# Designing a minibinder for DNA polymerase III subunit beta

The target is DNA polymerase III subunit beta from Vibrionales.

Target sequence: MKKVALVSLGVALLAGCATQQVGWEQDNQAVIAESTVTLKSNLWLNKMPTIGEVQDNTLHGALYLESDSTLPAELDVENISIQQGEETWMIDGDLLEMRTHSPNQWEVVFVWQFPVDPNQPVNVALLLNNNDKVEWLVENNVQIDTVY

Starting minibinder: QEYFEIFYEYLKRTLELLRELVRESGVEDEELERALDILEIYVKVFREKPPRKSYYELYEFIRENFREIVEEVLERLRRRLQ

The predicted pose of the binder on its target:
């Protein structure tokens, strides 16, 4: 029965692997509360020289949620998943900055040190929540703009 | 976008003046030349990236680090001329 308890702990750890159940098949556009919401991703990486401090692989993300109508007022971002090849990383929503530019455009901002290859595209997935209804928005083959 | 044009002119003019100051000083210093070359990269990047909200943190990086490098160049010149 000790192995059963260990298996139960393994199940709890596999609940963390629920990020592997990202809806990667989803589109970058979905209807949420009668608004058509579109994800547009801007990713860049700072490789500019400095006098002192060396810049590490810090990925800057500016992800836009856009609609022709008003974005749902209760819409929230639960997390972001970044996939490159077989690697997947997740940023919890508590680490994101939300910027409301207009009723039709919100910006989700992150700065994170991922071990990404900047010469290869990534897939970006947002888990959205609107009044306990979750939706995935996915943009595939997002290029990283390396600034040097 | 008057803000971006004004700031670009500031970056460009500041670099021009700094290069002239180093040239007039007669100081030959590889670290000064490297610093000036870095400032030129910042001016080019600022001009080449369109004024987009997605680049806000990039513009803040340029503004802060440009100022710091200018200050370092001036301090190094002061030390070499003393």

All structures and binding effects described here are computed predictions, not measurements.

## 1. What do K53R, L58A, F61I and I69V do to the starting binder?

Predicted binding is much weaker, so the starting design remains the incumbent, the best so far. In it, binder L58 rests against the target's W44, M48 and V147, while F61 covers target N46, M48 and T50. Binder I69, further along helix 3, meets target I51, and loop residue K53 reaches target H101 and Q105. The mutant cannot be placed reliably on the target. Shrinking several hydrophobic side chains may leave gaps, but no single mutation can be blamed.

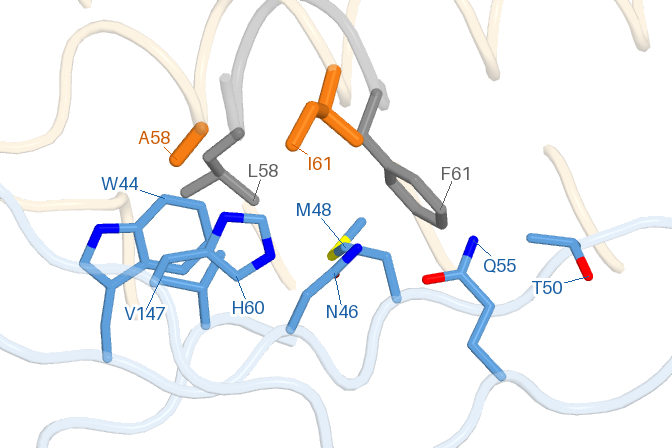
F61I and L58A near target W44, M48 and V147, with old side chains gray, new ones orange and target residues blue. Dashes in these pictures mark polar contacts in a single prediction; only those that persist from model to model count as bonds in the text.

## 2. How does the binder fare with A35F, Y56G, E57D and F61Q?

This mutant is a poorer predicted binder and is dropped. Binder F35 sits against target I51, which alanine only grazed, and D57 preserves the salt bridge to target R99. However, G56 gives up a faint contact with R99, and Q61 trades phenylalanine's broad packing for a hydrogen bond to target N46. Binder V45 and K49 also part from target V147, and K49 loses its salt bridge to target D145. These losses plausibly outweigh the gains.

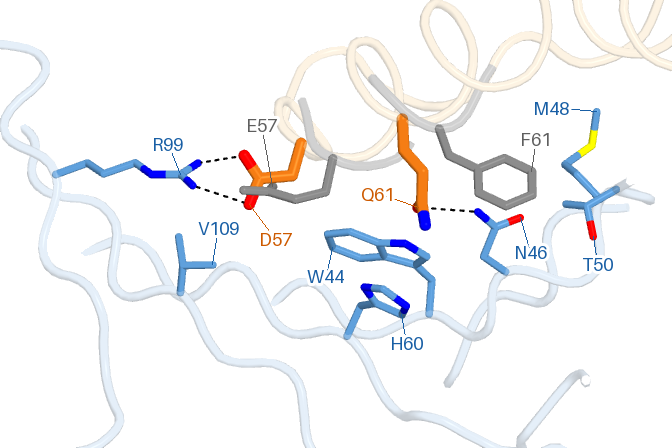
F61Q and E57D beside target N46, M48 and R99.

## 3. What follows from I38V, K53M, S54N and I69E?

Together they are predicted to diminish binding sharply, and none is kept. In the incumbent, binder I38 in helix 2 lies against target P49 and I51. Binder S54 nestles by target N42 and Y64, its backbone hydrogen-bonding to W44 and Y64. No dependable complex emerges for the mutant. Putting a charge at 69, beside hydrophobic target I51, is one possible cause among several.

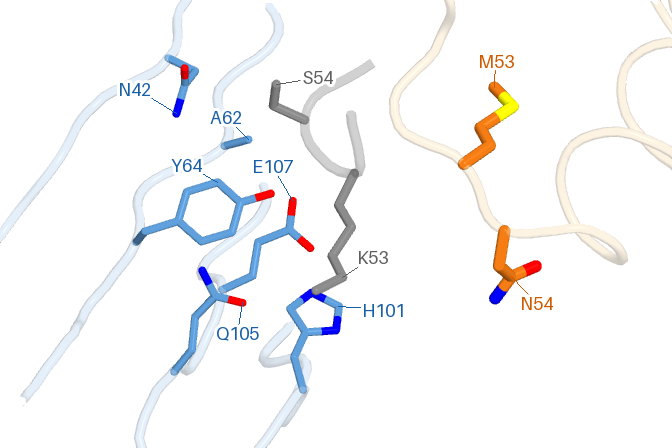
S54N and K53M near target N42, Y64 and H101, with the mutant overlaid on the incumbent's pose.

## 4. Where do Y42F, K53Q, Y56W and E57S lead?

The mutant is predicted to bind far worse, leaving the incumbent in place. Binder F42 still touches target M48 but lacks the hydroxyl that bonded to the backbone of target P49. Q53 leaves target H101 and Q105 for a backbone bond to Y64, W56 settles against H101, and S57 swaps the R99 salt bridge for a hydrogen bond to target W44. Binder L58 and I62 lose target V147 and M48, respectively, suggesting that the hydrophobic center fits less well.

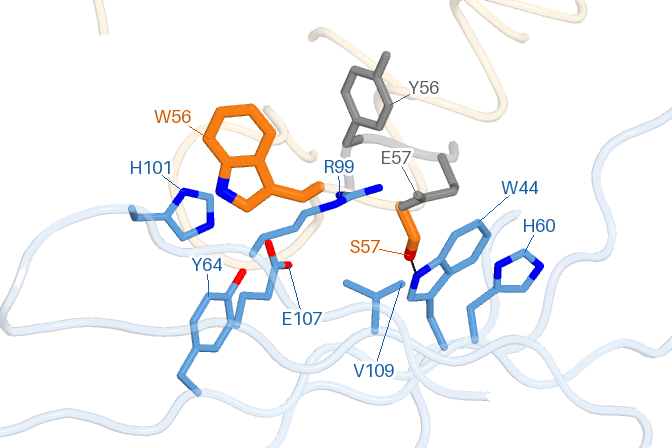
E57S and Y56W among target W44, R99 and H101.

## 5. What is the effect of R34Y, A35F, K53P and F61V?

The set is predicted to be about neutral and is not adopted. Binder position 34 stays peripheral, and F35 again meets target I51. P53 loses lysine's hydrogen bond to target Q105, while V61 only skims target W44, N46 and M48. Either the original contacts at 53 and 61 are dispensable, or gains and losses cancel.

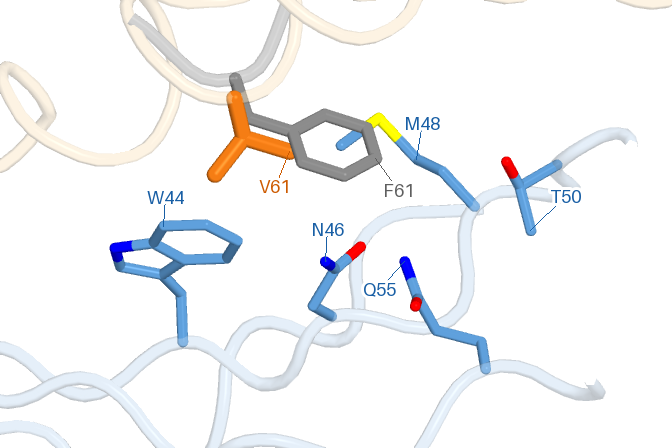
F61V next to target W44, N46 and M48.

## 6. How do K53V and L58I change things?

Predicted binding is weaker, and the pair is discarded. Binder V53 abandons target H101 and Q105 for W44 and V147, and R52 replaces K49 as the partner of target D145, so the binder's loop appears to shift. I58 retains target W44 and V147 but misses M48. Isoleucine branches closer to the backbone than leucine and may fit less well, though its effect is not isolated.

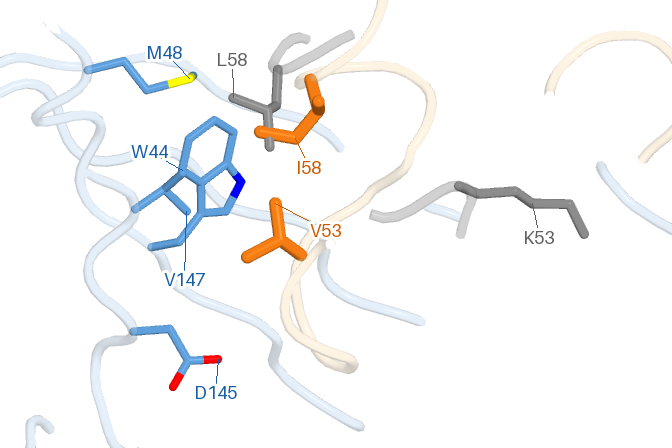
K53V and L58I near target W44, M48 and V147, with the incumbent overlaid on the new pose.

## 7. What comes of Y42K, K53R, L58T and F61H?

This combination is predicted to be highly deleterious and is set aside. The mutant has no trustworthy pose, but the incumbent offers a clue: binder Y42, L58 and F61 all surround target M48. Making all of them more polar probably deprives that methionine of its hydrophobic shelter.

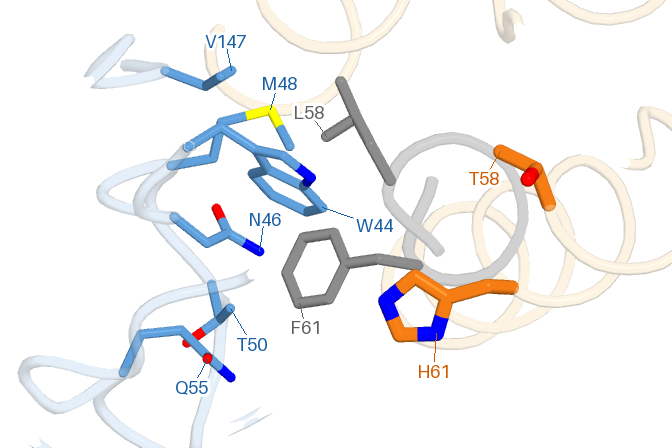
F61H and L58T around target W44, N46 and M48, with the mutant overlaid on the incumbent's pose.

## 8. What happens with R34I and I38L?

The result is a much poorer predicted binder, so the incumbent stands. Binder R34 only brushes target T50 and I51, whereas I38 fits against P49 and I51. The mutant's placement is too uncertain to read. Leucine has isoleucine's size but another shape, which may matter against this target loop; losing the arginine could matter too.

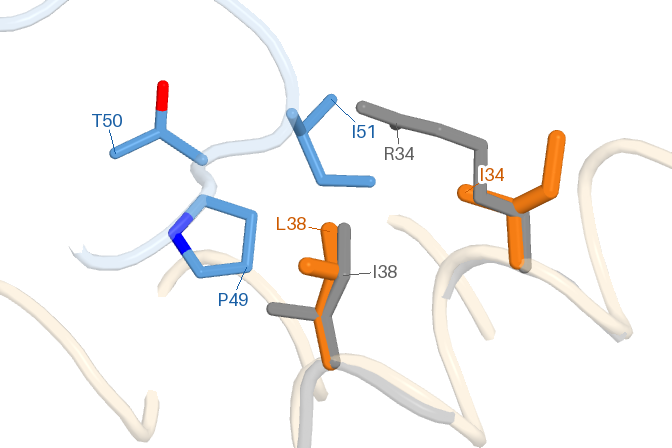
I38L and R34I by target P49, T50 and I51, with the mutant overlaid on the incumbent's pose.

## 9. How does the pairing of A35S and F61L turn out?

Predicted binding is essentially unchanged, and neither mutation is retained. Binder S35, like alanine, hardly reaches target I51. L61 keeps contact with target M48 while giving up N46 and T50. Position 61 therefore seems not to need an aromatic ring.

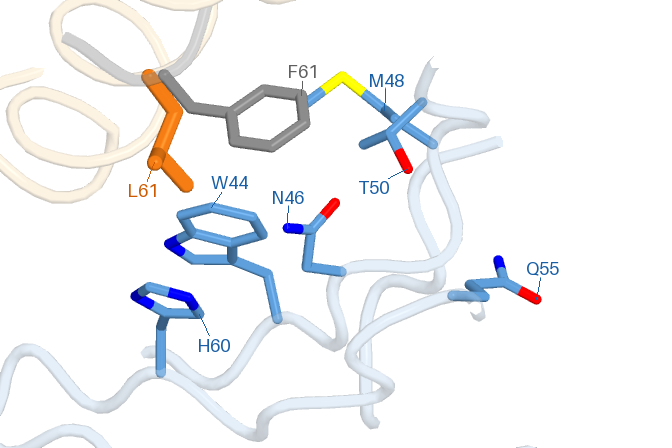
F61L alongside target N46, M48 and T50.

## 10. What do I38R and L58A produce?

They are predicted to diminish binding greatly and are rejected. No convincing arrangement is found for the complex. Arginine brings charge to where binder I38 met the nonpolar target residues P49 and I51, and alanine removes most of the side chain that reached target W44, M48 and V147. Either could account for the drop.

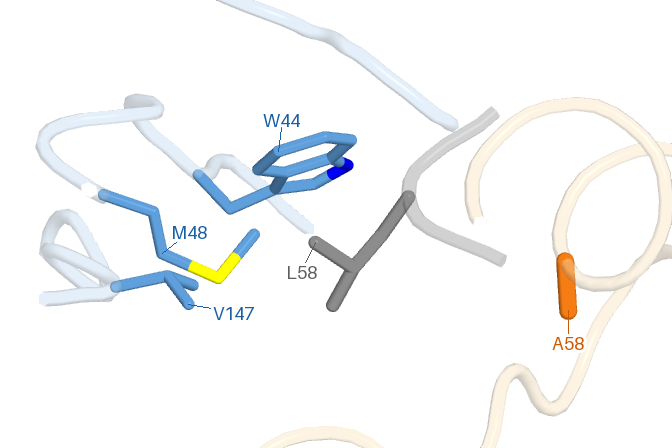
L58A opposite target W44, M48 and V147, with the mutant overlaid on the incumbent's pose.

## 11. What does F61N do alone?

The mutant is predicted to bind worse, and phenylalanine stays. Binder N61 makes only glancing contact with target N46 and M48, and the backbone bond from binder S54 to target W44 disappears. That bond was also missing in neutral mutants 5 and 9, so the likelier problem is a polar amide beside the hydrophobic M48.

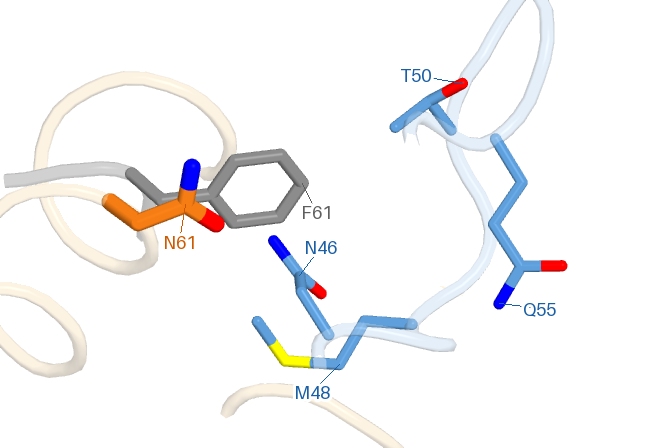
F61N close to target N46, M48 and T50.

## 12. How do A35T and Y42K affect the binder?

Predicted binding is far weaker; the incumbent is unchanged. The mutant finds no well-defined position on the target. Binder A35 is marginal to the interface, but Y42 both covers target M48 and bonds to the backbone of P49. A flexible, charged lysine is a poor substitute for that ring, making Y42K the stronger suspect.

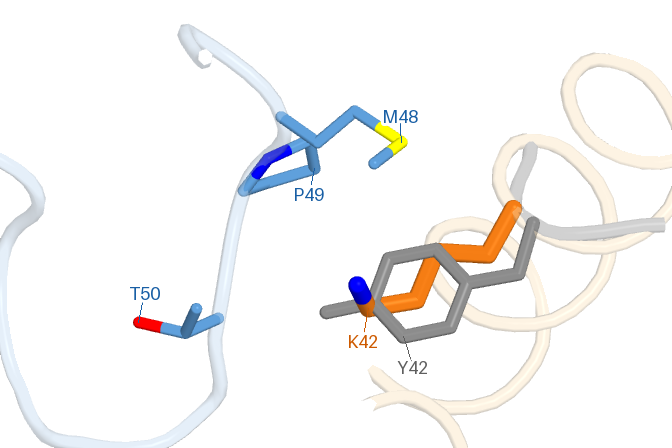
Y42K near target M48, P49 and T50, with the mutant overlaid on the incumbent's pose.

## 13. What results from K53Y, S54E, F61E and R76Y?

This is a far poorer predicted binder, and it goes no further. Binder Y53 has no lasting partner, and E54 merely grazes target Y64, forfeiting serine's close fit and backbone bonds. E61 hydrogen-bonds to target N46 but leaves M48 and T50, while position 76 stays out of contact. With binder K49 also separated from target D145, the loop seems to have lost much of its grip.

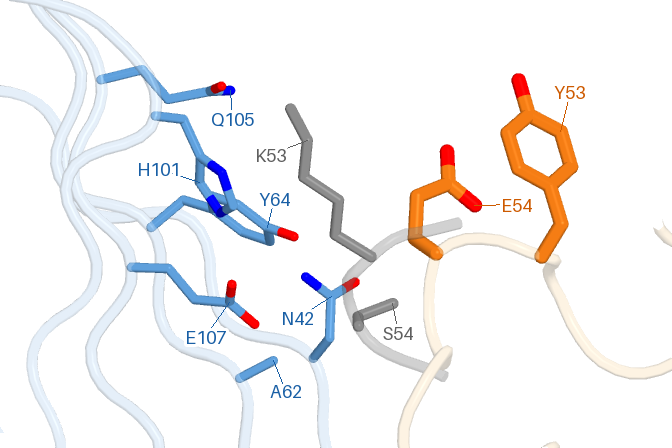
S54E and K53Y near target N42, Y64 and H101.

## 14. What does L58T do by itself?

It is predicted to be strongly deleterious and is not kept. This one mutation leaves the complex without a reliable pose. Threonine is shorter and more polar than leucine, and presumably cannot fill the space between target W44, M48 and V147. Every other mutant that replaces binder L58 also has weaker predicted binding, consistent with leucine serving as an anchor.

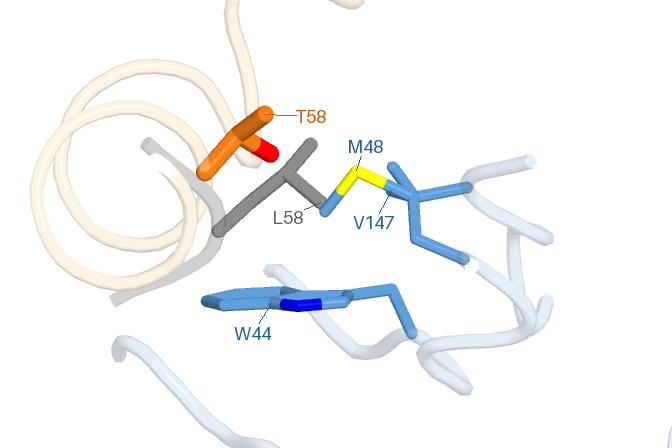
L58T facing target W44, M48 and V147.

## 15. What about A35G, V45I, Y55L and E57Q?

The mutant is predicted to bind much worse, so the starting design persists. In that design, binder V45 touches target M48 and V147, Y55 lies against target W44 and hydrogen-bonds to D145, and E57 pairs with target R99. Leucine cannot make tyrosine's side-chain hydrogen bond, isoleucine may crowd the site, and glycine may loosen helix 2. Without a credible pose, these remain possibilities.

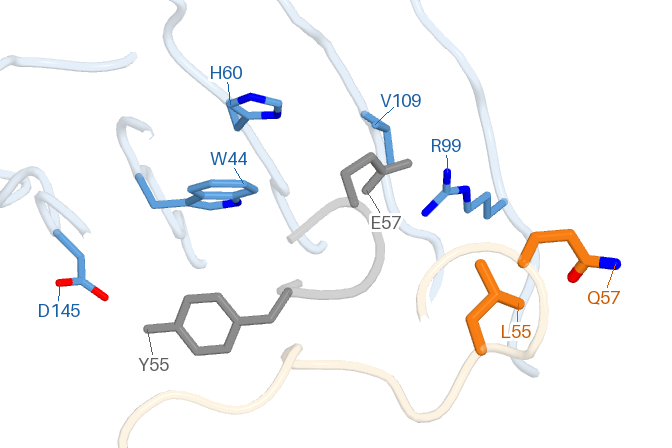
E57Q and Y55L near target W44, R99 and D145, with the mutant overlaid on the incumbent's pose.

## 16. What happens when K53T accompanies F61N?

The pair is predicted to diminish binding and is passed over. Binder T53 keeps contact with target H101, hydrogen-bonds to Y64 and E107, and reaches R99 through a backbone bond. N61 bonds to target N46 but lacks phenylalanine's packing against M48. As with F61N alone, the design falls short, so new hydrogen bonds apparently do not compensate for a polar residue at 61.

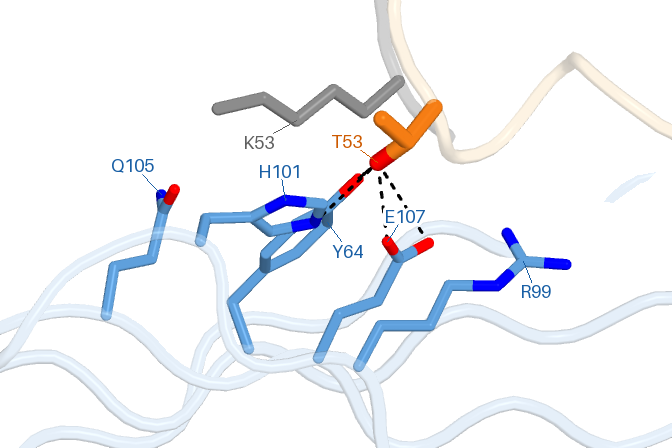
K53T amid target Y64, R99, H101 and E107.

## 17. How does F61V fare on its own?

This mutant is a better predicted binder and becomes the incumbent. Binder V61 touches target W44, N46, M48 and H60 only lightly, and both the S54 backbone bond and Y55's packing against W44 are lost. The contacts do not explain the gain. Perhaps valine relieves crowding while keeping the site nonpolar, which asparagine cannot do.

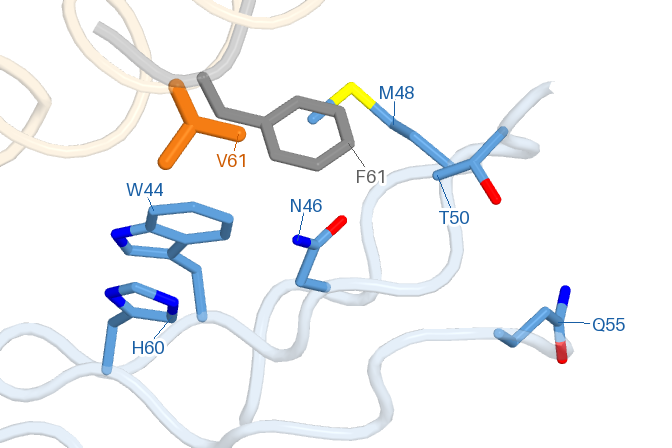
F61V beside target W44, N46, M48 and H60.

## 18. What do K44R and K49R do on top of F61V?

They are predicted to boost binding, and both join the incumbent. Binder K44, in helix 2, had no consistent partner, but R44 hydrogen-bonds to the backbone of target Y148. R49 preserves the salt bridge to target D145 and adds contact with V147. Arginine's reach and broad hydrogen-bonding tip probably suit this exposed end of the target, though the credit cannot be divided.

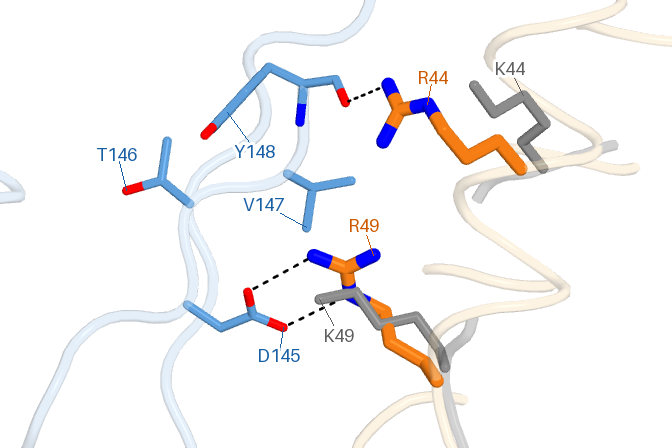
K49R and K44R along target D145, V147 and Y148.

## 19. Where do L11M, I41T, E57T and E68R take the design?

Predicted binding is stronger, and all four are carried forward. Binder E57 paired with target R99 but also sat near the like-charged E97. T57 gives up both interactions, hydrogen-bonding to target W44 and H60 instead, while binder Y56 now leans against R99. T41 maintains contact with target P49, R68 just reaches target T50, and M11 lies away from the interface. Binder R49 loses its contact with V147. E57T is the most suggestive change, but it is not tested alone.

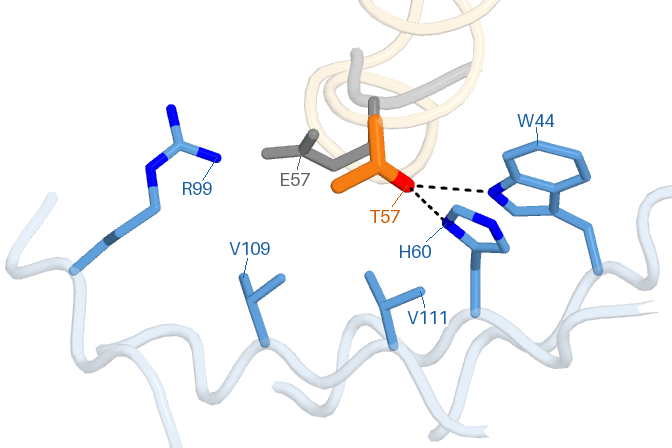
E57T near target W44, H60 and R99.

## What does this target want from a binder?

The best design carries L11M, I41T, K44R, K49R, E57T, F61V and E68R. It is predicted to bind far better than the start, with a confidently modelled interface.

Final minibinder: QEYFEIFYEYMKRTLELLRELVRESGVEDEELERALDILETYVRVFRERPPRKSYYTLYEVIRENFRRIVEEVLERLRRRLQ

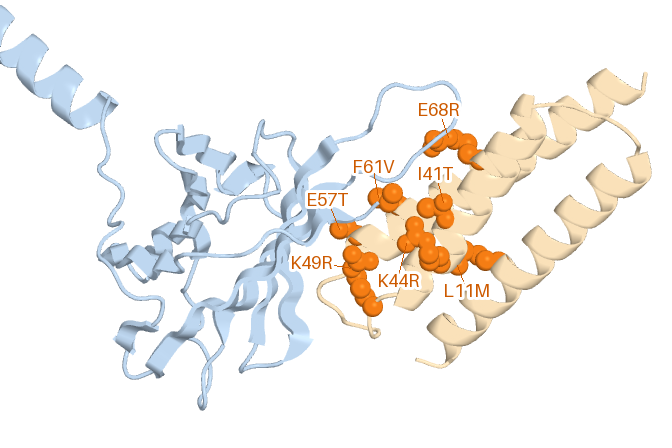
The final complex, with the target pale blue, the binder pale orange and side chains that differ from the start as orange spheres.

The predictions favor a hydrophobic center over target W44, M48 and V147, anchored by binder L58 and supported by Y42, V45 and I62. At 61 they favor a compact nonpolar side chain, valine in particular. Binder I38 and I69 cover the target's P49 to I51 loop, where the hydroxyl of Y42 also bonds to the backbone.

Around that center, the favored design has arginines at 44 and 49 for the target's Y148 backbone and D145, tyrosine at 55 for W44 and D145, a small serine at 54 beside target N42 and Y64, and threonine at 57 for W44 and H60. Most of these preferences rest on grouped mutations and are less certain than those at 58 and 61.

The predictions argue against shrinking L58 or placing a polar residue at 61, and more tentatively against replacing I38, Y42 or S54. New hydrogen bonds do not appear to make up for a disturbed hydrophobic center.